# Designing a nanobody against a TfoX/Sxy family protein

The target is a TfoX/Sxy family protein from an Actinomycetes bacterium.

Target sequence: MTDEPEAYRRLVEALLASDPAVSEAQMMGMPSLKLGSKMFGGLTGGHLVLRIGRGRAGELIESGRAKPFDPSGRDRPMKDWAMFPEPDDDWLALAEEAKGQTL

Starting nanobody, numbered sequentially along the chain: EVQLVESGGGLVQPGGSLRLSCAASGRTFGISVMGWFRQAPGQEREFVALIYSSDGRTDYSDSAKGRFTISRDNAKNTVYLQMNSLKPEDTGVYFCAAVAVGDYLSEYWGQGTQVTVSS

A model of the two together, with the target as the first chain:
């Protein structure tokens, strides 16, 4: 199992404390975040991935704050998702944005 | 809608080897990770190994390190688990699993293949 960055634990604890519809789950033992039944984010390969919407994902990628999320490795990024390879103080705010896009 | 089909299980003597295969079909474009879990009778399902689609990075349980190797076909939709130096403790049903990205993250499991290590 991959070690979990402290920034991820902090964002999860904050979300769980502020929103009773948020829960943690495991996907193949990997940490993930749900709003109700919908899994909108998690850790994969030690990197935070978030379903944050294609407009916002595009902005974050263009500015260098995020990387394209290309799960296949074939230069076919998932447009609504962004990948955050380094722990950062703003992970909670980004996760809150992704949560807000989840219906 | 990803389907996972395992194969390669069987009966083997201690010290032997087996190679498991897991073929993925359906909407495989978004698969971000594939891996293997196992379950012995009376035990909970446990992690064995995984491989990430984006960069091929692997991870192993402590019990698998040094003996098992997960790998992937470059054309891929198939992952393999090479199991060497098998012990009776490795006996169980081996499940292939995958996480795929679409509108949301989804988890898929195969039906399992039996591995029995016994004299």

All structures and binding outcomes here are computed predictions, not laboratory measurements.

## Trial 1: CDR1 and CDR3

Ser32Thr + Leu105Ile is predicted to be damaging. In the starting nanobody, Ser32 grazes the target's Pro71, while Leu105 rests against target Met27, Met39 and Trp81 and shares a backbone hydrogen bond with Met39. Both replacements branch close to the backbone, which may fit poorly, but the variant's placement is too uncertain to tell.

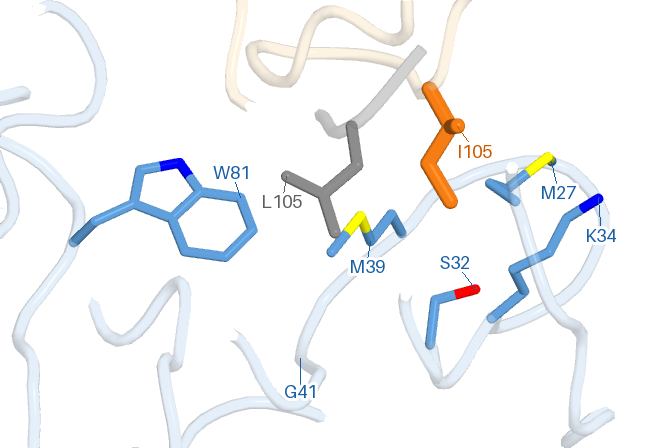
Leu105Ile near target Met27, Met39 and Trp81, with the old side chain gray, the new one orange and target residues blue. Here and below, any dashes link polar atoms that lie close in one sampled model; the description keeps to bonds found in a majority of the models.

## Trial 2: CDR1

Phe29Tyr + Ser32Leu is predicted to be highly advantageous. Leu32 reaches the target's Met30, Phe69 and Pro71, a nonpolar patch that should suit it better than a small, polar serine. Tyr29 keeps phenylalanine's contact with target Arg76 but loosens the one with Met78. The leucine is the likelier explanation, though untested alone, and both swaps enter the working design.

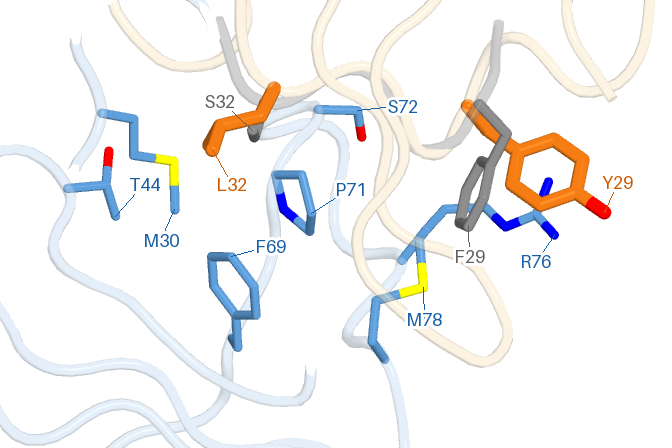
Phe29Tyr + Ser32Leu with target Met30, Phe69, Pro71, Arg76 and Met78.

## Trial 3: CDR3

The pair Ala98Pro + Asp103Asn is predicted to be very harmful. Ala98 sits at the edge of target Met28, and Asp103 makes a backbone hydrogen bond to target Arg51. Proline could distort the loop, and asparagine removes a negative charge near the arginine, but no reliable pose emerges to test either idea.

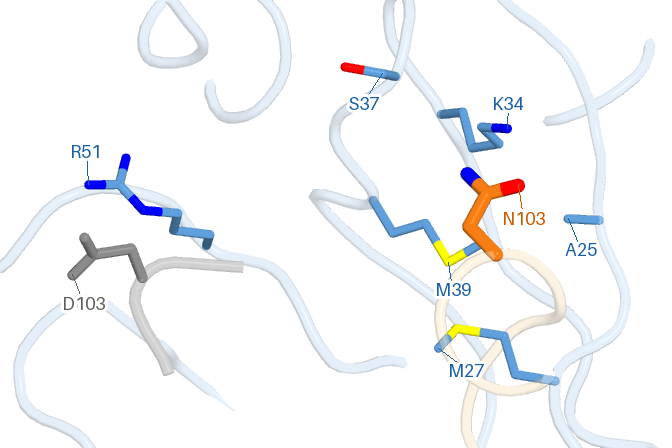
Asp103Asn laid onto the earlier design's pose, with target Met39 and Arg51.

## Trial 4: CDR3

Val101Ile + Ser106Asn is predicted to be severely damaging. Like valine, Ile101 meets target Phe69, Met78 and Trp81, but it loses Pro71. Position 106 only brushes target Met27 either way, and the binder's Tyr104 slips off target Phe40. These modest shifts do not fully explain so large a setback.

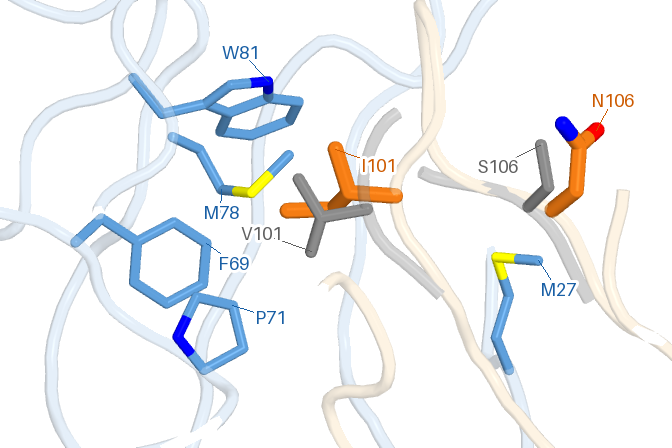
Val101Ile + Ser106Asn with target Met27, Phe69, Pro71, Met78 and Trp81.

## Trial 5: CDR2 and CDR3

Together, Ser54Ile + Glu107Leu are predicted to be harmful. Ser54's backbone hydrogen bond with target Pro71 disappears, leaving Ile54 only glancing contacts. Glu107 lies against target Met27 and hydrogen-bonds to the Met28 backbone, whereas Leu107 simply leans on Met28. The added nonpolar bulk apparently fails to compensate.

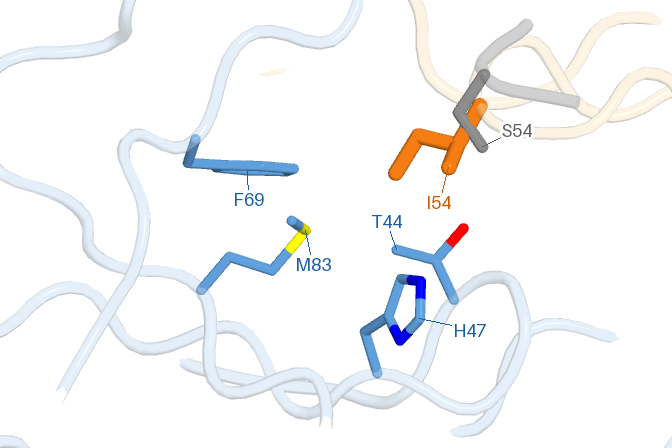
Ser54Ile, with the old binder laid onto the new pose, near target Thr44, His47, Phe69 and Met83.

## Trial 6: CDR2

Tyr52Ile + Ser54Lys is predicted to be helpful. Tyr52 hardly reaches target Thr44, and Ile52 has no lasting partner. Lys54 trades the backbone bond with target Pro71 for contact with Gly73, so a long, flexible side chain may suit this target loop. The contacts leave the gain largely unexplained, and both swaps are carried forward.

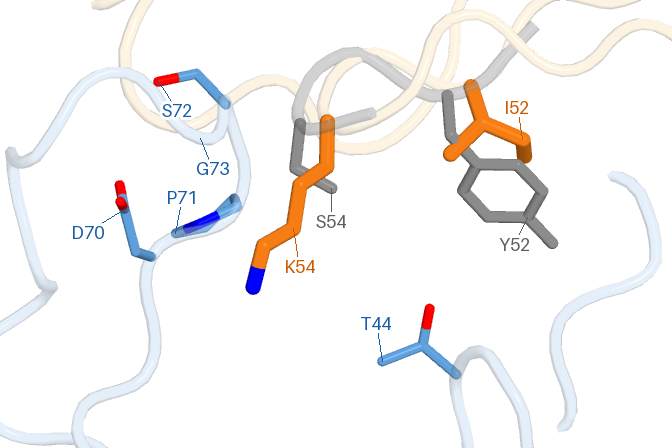
Tyr52Ile + Ser54Lys beside target Thr44, Pro71, Ser72 and Gly73.

## Trial 7: CDR1 and CDR3

Gly30Pro + Asp103Ser is predicted to be strongly damaging. Pro30 settles against target Met78, which glycine only skims, and Ser103 preserves the backbone bond to target Arg51. However, the binder's Tyr29 leaves target Arg76. A stiffened CDR1 or the missing negative charge could be responsible.

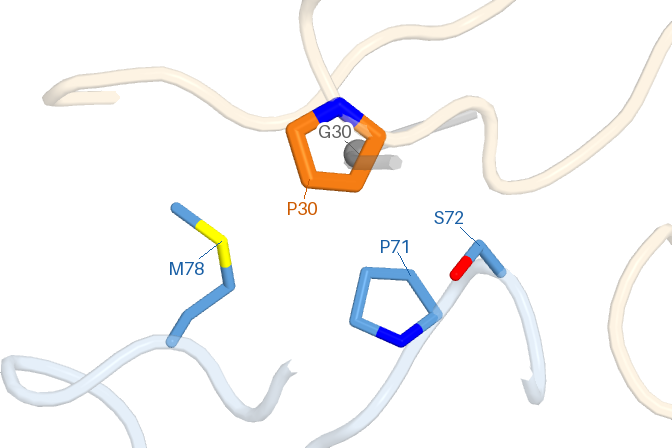
Gly30Pro with target Pro71, Ser72 and Met78.

## Trial 8: CDR1

The combination Gly30Arg + Val33Ile is predicted to be advantageous. Arg30 also reaches target Met78, but without proline's backbone constraint. Ile33 keeps valine's contact with target Met28 and offers a little more nonpolar surface. Nearby, the binder's Thr28 gains a hydrogen bond to target Arg74, and its Ser53 meets target Ser72. Both swaps join the working design.

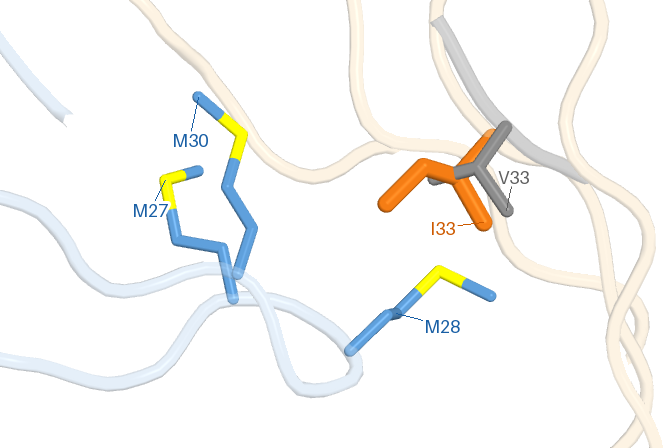
Val33Ile with target Met27, Met28 and Met30.

## Trial 9: CDR1 and CDR3

Met34Glu + Tyr104Asp is predicted to be very harmful. Tyr104 spreads across target Lys38, Met39, Phe40, Arg51 and Thr102, while the short Asp104 just grazes Ser37 and Met39. The binder's Leu105 also loses its backbone bond with Met39. Position 34 remains marginal to the interface, though a charge at this usually inward-facing site could disturb the nanobody itself.

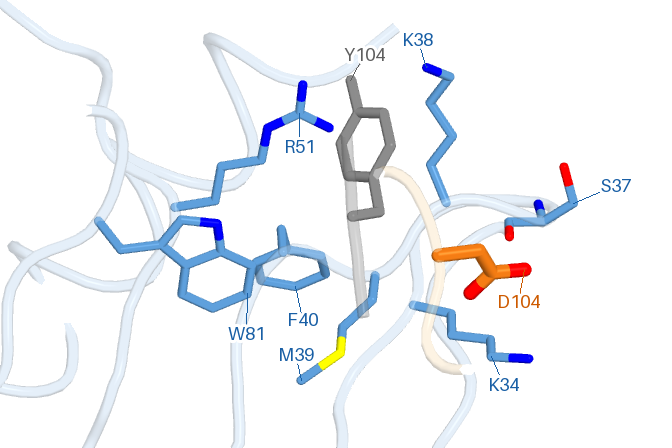
Tyr104Asp with target Lys38, Met39, Phe40 and Arg51.

## Trial 10: CDR3

Tyr104Leu + Leu105Asn is predicted to be severely damaging. Leu104 gives up the tyrosine's broad footprint for a faint touch on target Ser37. Polar Asn105 holds none of leucine's contacts with target Met27, Met39 or Trp81. A new salt bridge from the binder's Asp103 to target Arg51 seems a poor substitute.

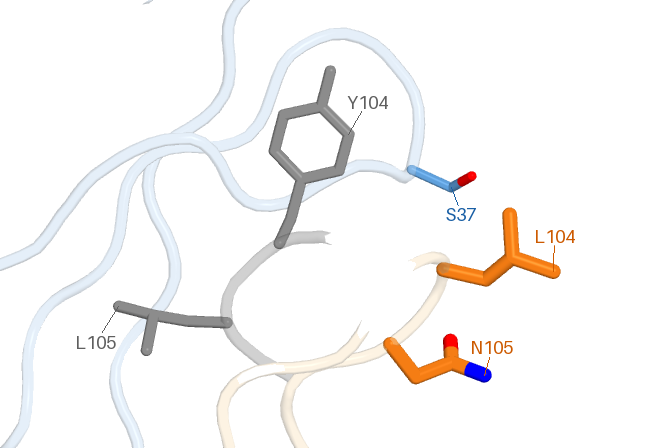
Tyr104Leu + Leu105Asn near target Ser37, with the old binder laid onto the new pose.

## Trial 11: CDR3

Swapping in Asp103Gly + Leu105Trp is predicted to be highly damaging. Trp105 keeps target Met27 and Trp81 and extends to Met30, Gly42 and Val49, but lacks leucine's backbone bond with Met39. Gly103 still bonds to target Arg51, though it drops the charge and may loosen the loop. Wider contact does not guarantee a better prediction.

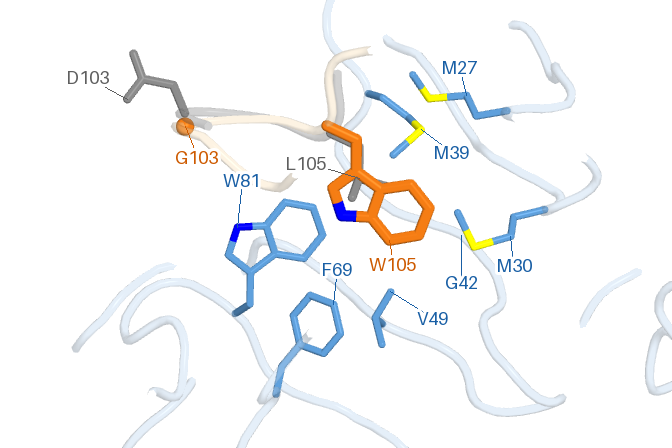
Asp103Gly + Leu105Trp with target Met27, Met30, Met39, Val49 and Trp81.

## Trial 12: CDR1

Tyr29Met + Leu32Ile is predicted to be very harmful. In the working design, Tyr29 lies against target Arg76 and Met78 and makes a backbone hydrogen bond to Ser72. Met29 keeps none of this. Ile32 retains target Met30 and Pro71 but misses Phe69, suggesting that shape matters alongside hydrophobicity.

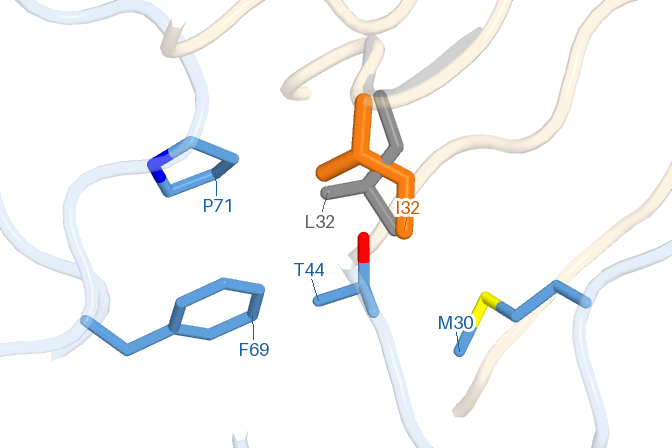
Leu32Ile with target Met30, Phe69 and Pro71.

## Trial 13: CDR1 and CDR2

Tyr29Phe + Lys54Ser, which restores two starting residues, is predicted to be strongly damaging. Phe29 loses all of the tyrosine's steady contacts, and Ser54 gives up lysine's hold on target Ser72 and Gly73. Hydrogen bonds from the binder's Thr28 and Asn77 to target Arg74 vanish too, suggesting a broad retreat from this target loop.

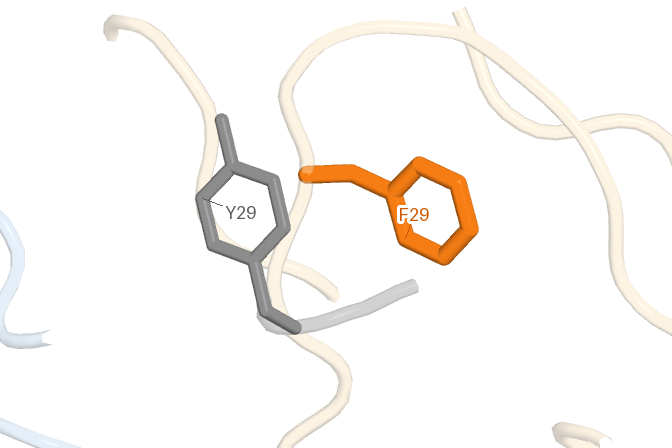
Tyr29Phe, with the old binder laid onto the new pose and no target residue close enough to draw.

## Trial 14: CDR1

The prediction for Arg30Lys + Gly35Asn is that it is harmful. Lys30 meets target Met78 just as arginine does. Asn35 presses on target Met28, which glycine barely reaches, while the binder's Ile33 loses that contact. A polar group displacing a nonpolar partner of the methionine may explain the cost.

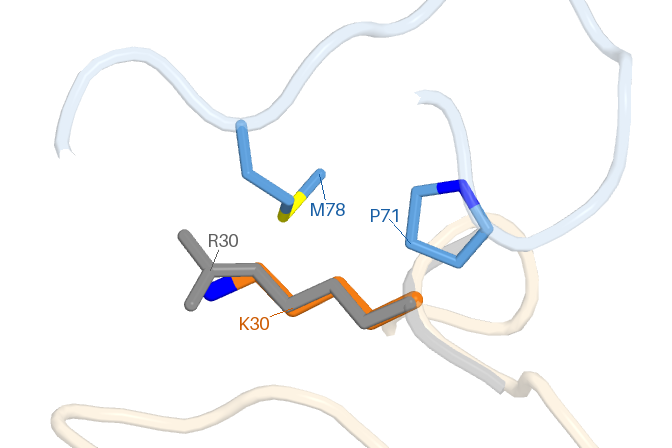
Arg30Lys with target Pro71 and Met78.

## Trial 15: CDR3

Val101Phe + Tyr104Glu is predicted to be damaging. Phe101 adds target Met39 to valine's contacts. Glu104 keeps target Lys38, forms a salt bridge with Arg51 and bonds to the Met39 backbone, but abandons Phe40 and Thr102. The backbone bonds of the binder's Asp103 and Leu105 also disappear. Charge pairing may soften the loss of the aromatic ring, since the setback is smaller than with aspartate or leucine here, though the accompanying swaps differ.

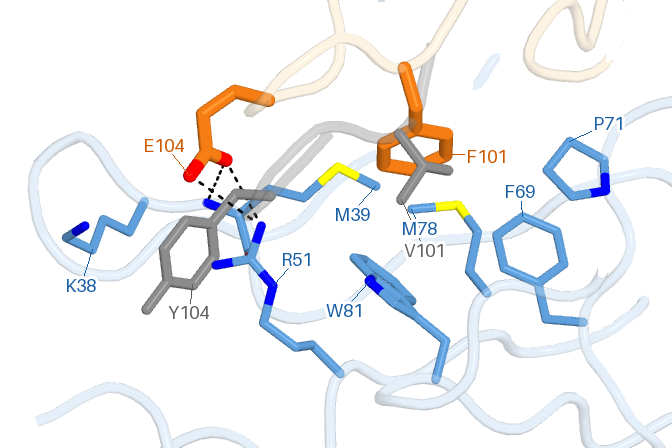
Val101Phe + Tyr104Glu with target Lys38, Met39, Arg51, Phe69 and Trp81.

## Trial 16: CDR1

Tyr29Phe + Ile33Ala is predicted to be very harmful. This time Phe29 retains the tyrosine's contacts with target Ser72, Arg76 and Met78. Ala33, however, is too short to do more than skim target Met28. That lost packing is the more visible cause, although the missing hydroxyl could contribute.

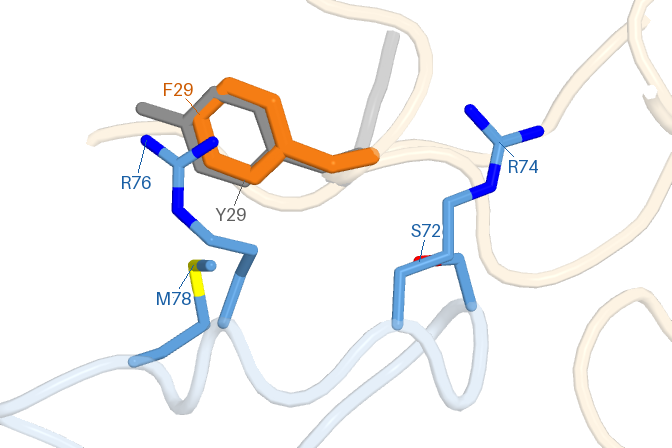
Tyr29Phe with target Ser72, Arg74, Arg76 and Met78.

## Trial 17: CDR1 and CDR3

Combining Tyr29Phe + Leu105Lys is predicted to be severely damaging. Phe29 keeps only target Arg76. Lys105 loses leucine's packing against target Met27 and Trp81, along with the backbone bond to Met39. A charged side chain is probably ill suited to these nonpolar neighbors.

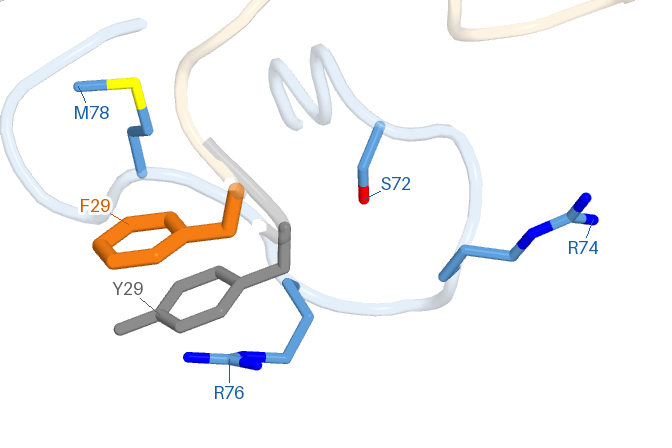
Tyr29Phe beside target Ser72, Arg76 and Met78.

## Trial 18: CDR2 and CDR3

Arg57Lys + Leu105Lys is predicted to be harmful. Position 57 goes from a faint touch on target Gly45 to no steady contact. Lys105 again forfeits leucine's partners, merely grazing target Lys34. The setback is smaller than in trial 17, hinting that Phe29 adds to the damage there, though neither trial isolates it.

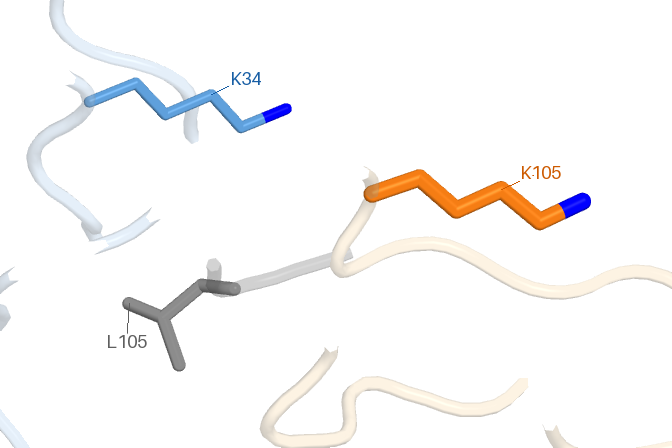
Leu105Lys near target Lys34, with the old binder laid onto the new pose.

## What this target wants from a binder

The best design is the one from trial 8, carrying Phe29Tyr + Gly30Arg + Ser32Leu + Val33Ile + Tyr52Ile + Ser54Lys. It is predicted to be far better than the starting nanobody, with a confidently modelled interface.

Final sequence: EVQLVESGGGLVQPGGSLRLSCAASGRTYRILIMGWFRQAPGQEREFVALIISKDGRTDYSDSAKGRFTISRDNAKNTVYLQMNSLKPEDTGVYFCAAVAVGDYLSEYWGQGTQVTVSS

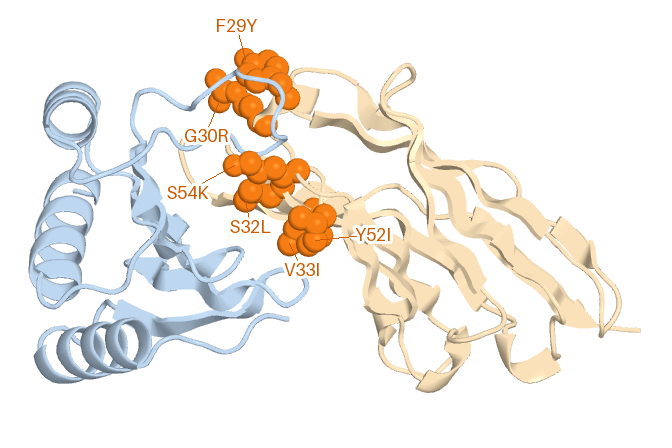
The final complex, with the target pale blue, the binder pale orange and side chains that differ from the start as orange spheres.

Every trial pairs two swaps, so preferences at single positions are inferences.

The predictions favor well-fitted nonpolar side chains against the target's methionines and aromatic rings. In CDR1, that means Leu32 against target Met30, Phe69 and Pro71, and Ile33 against target Met28. The binder's Phe37, Leu50, Ala97 and Val99 also surround Met28.

In CDR3, they favor the original residues: compact Val101 against target Phe69, Met78 and Trp81, Asp103 beside target Arg51, and aromatic Tyr104 across the surface around target Phe40. Leu105 supplies both packing on target Met27 and Trp81 and a backbone bond with Met39.

Along the target loop from Ser72 to Met78, they favor the binder's aromatic Tyr29 and long Arg30 and Lys54, with polar Thr28 and Asn77 bonding to target Arg74.

They disfavor shrinking binder position 33, removing the ring at 29 or 104, and making 105 polar, charged or much bulkier. Variants that introduce proline or replace Asp103 also fare poorly. Even leucine-to-isoleucine swaps call for caution, and extra contacts tend not to pay when they come at the expense of CDR3's backbone hydrogen bonds.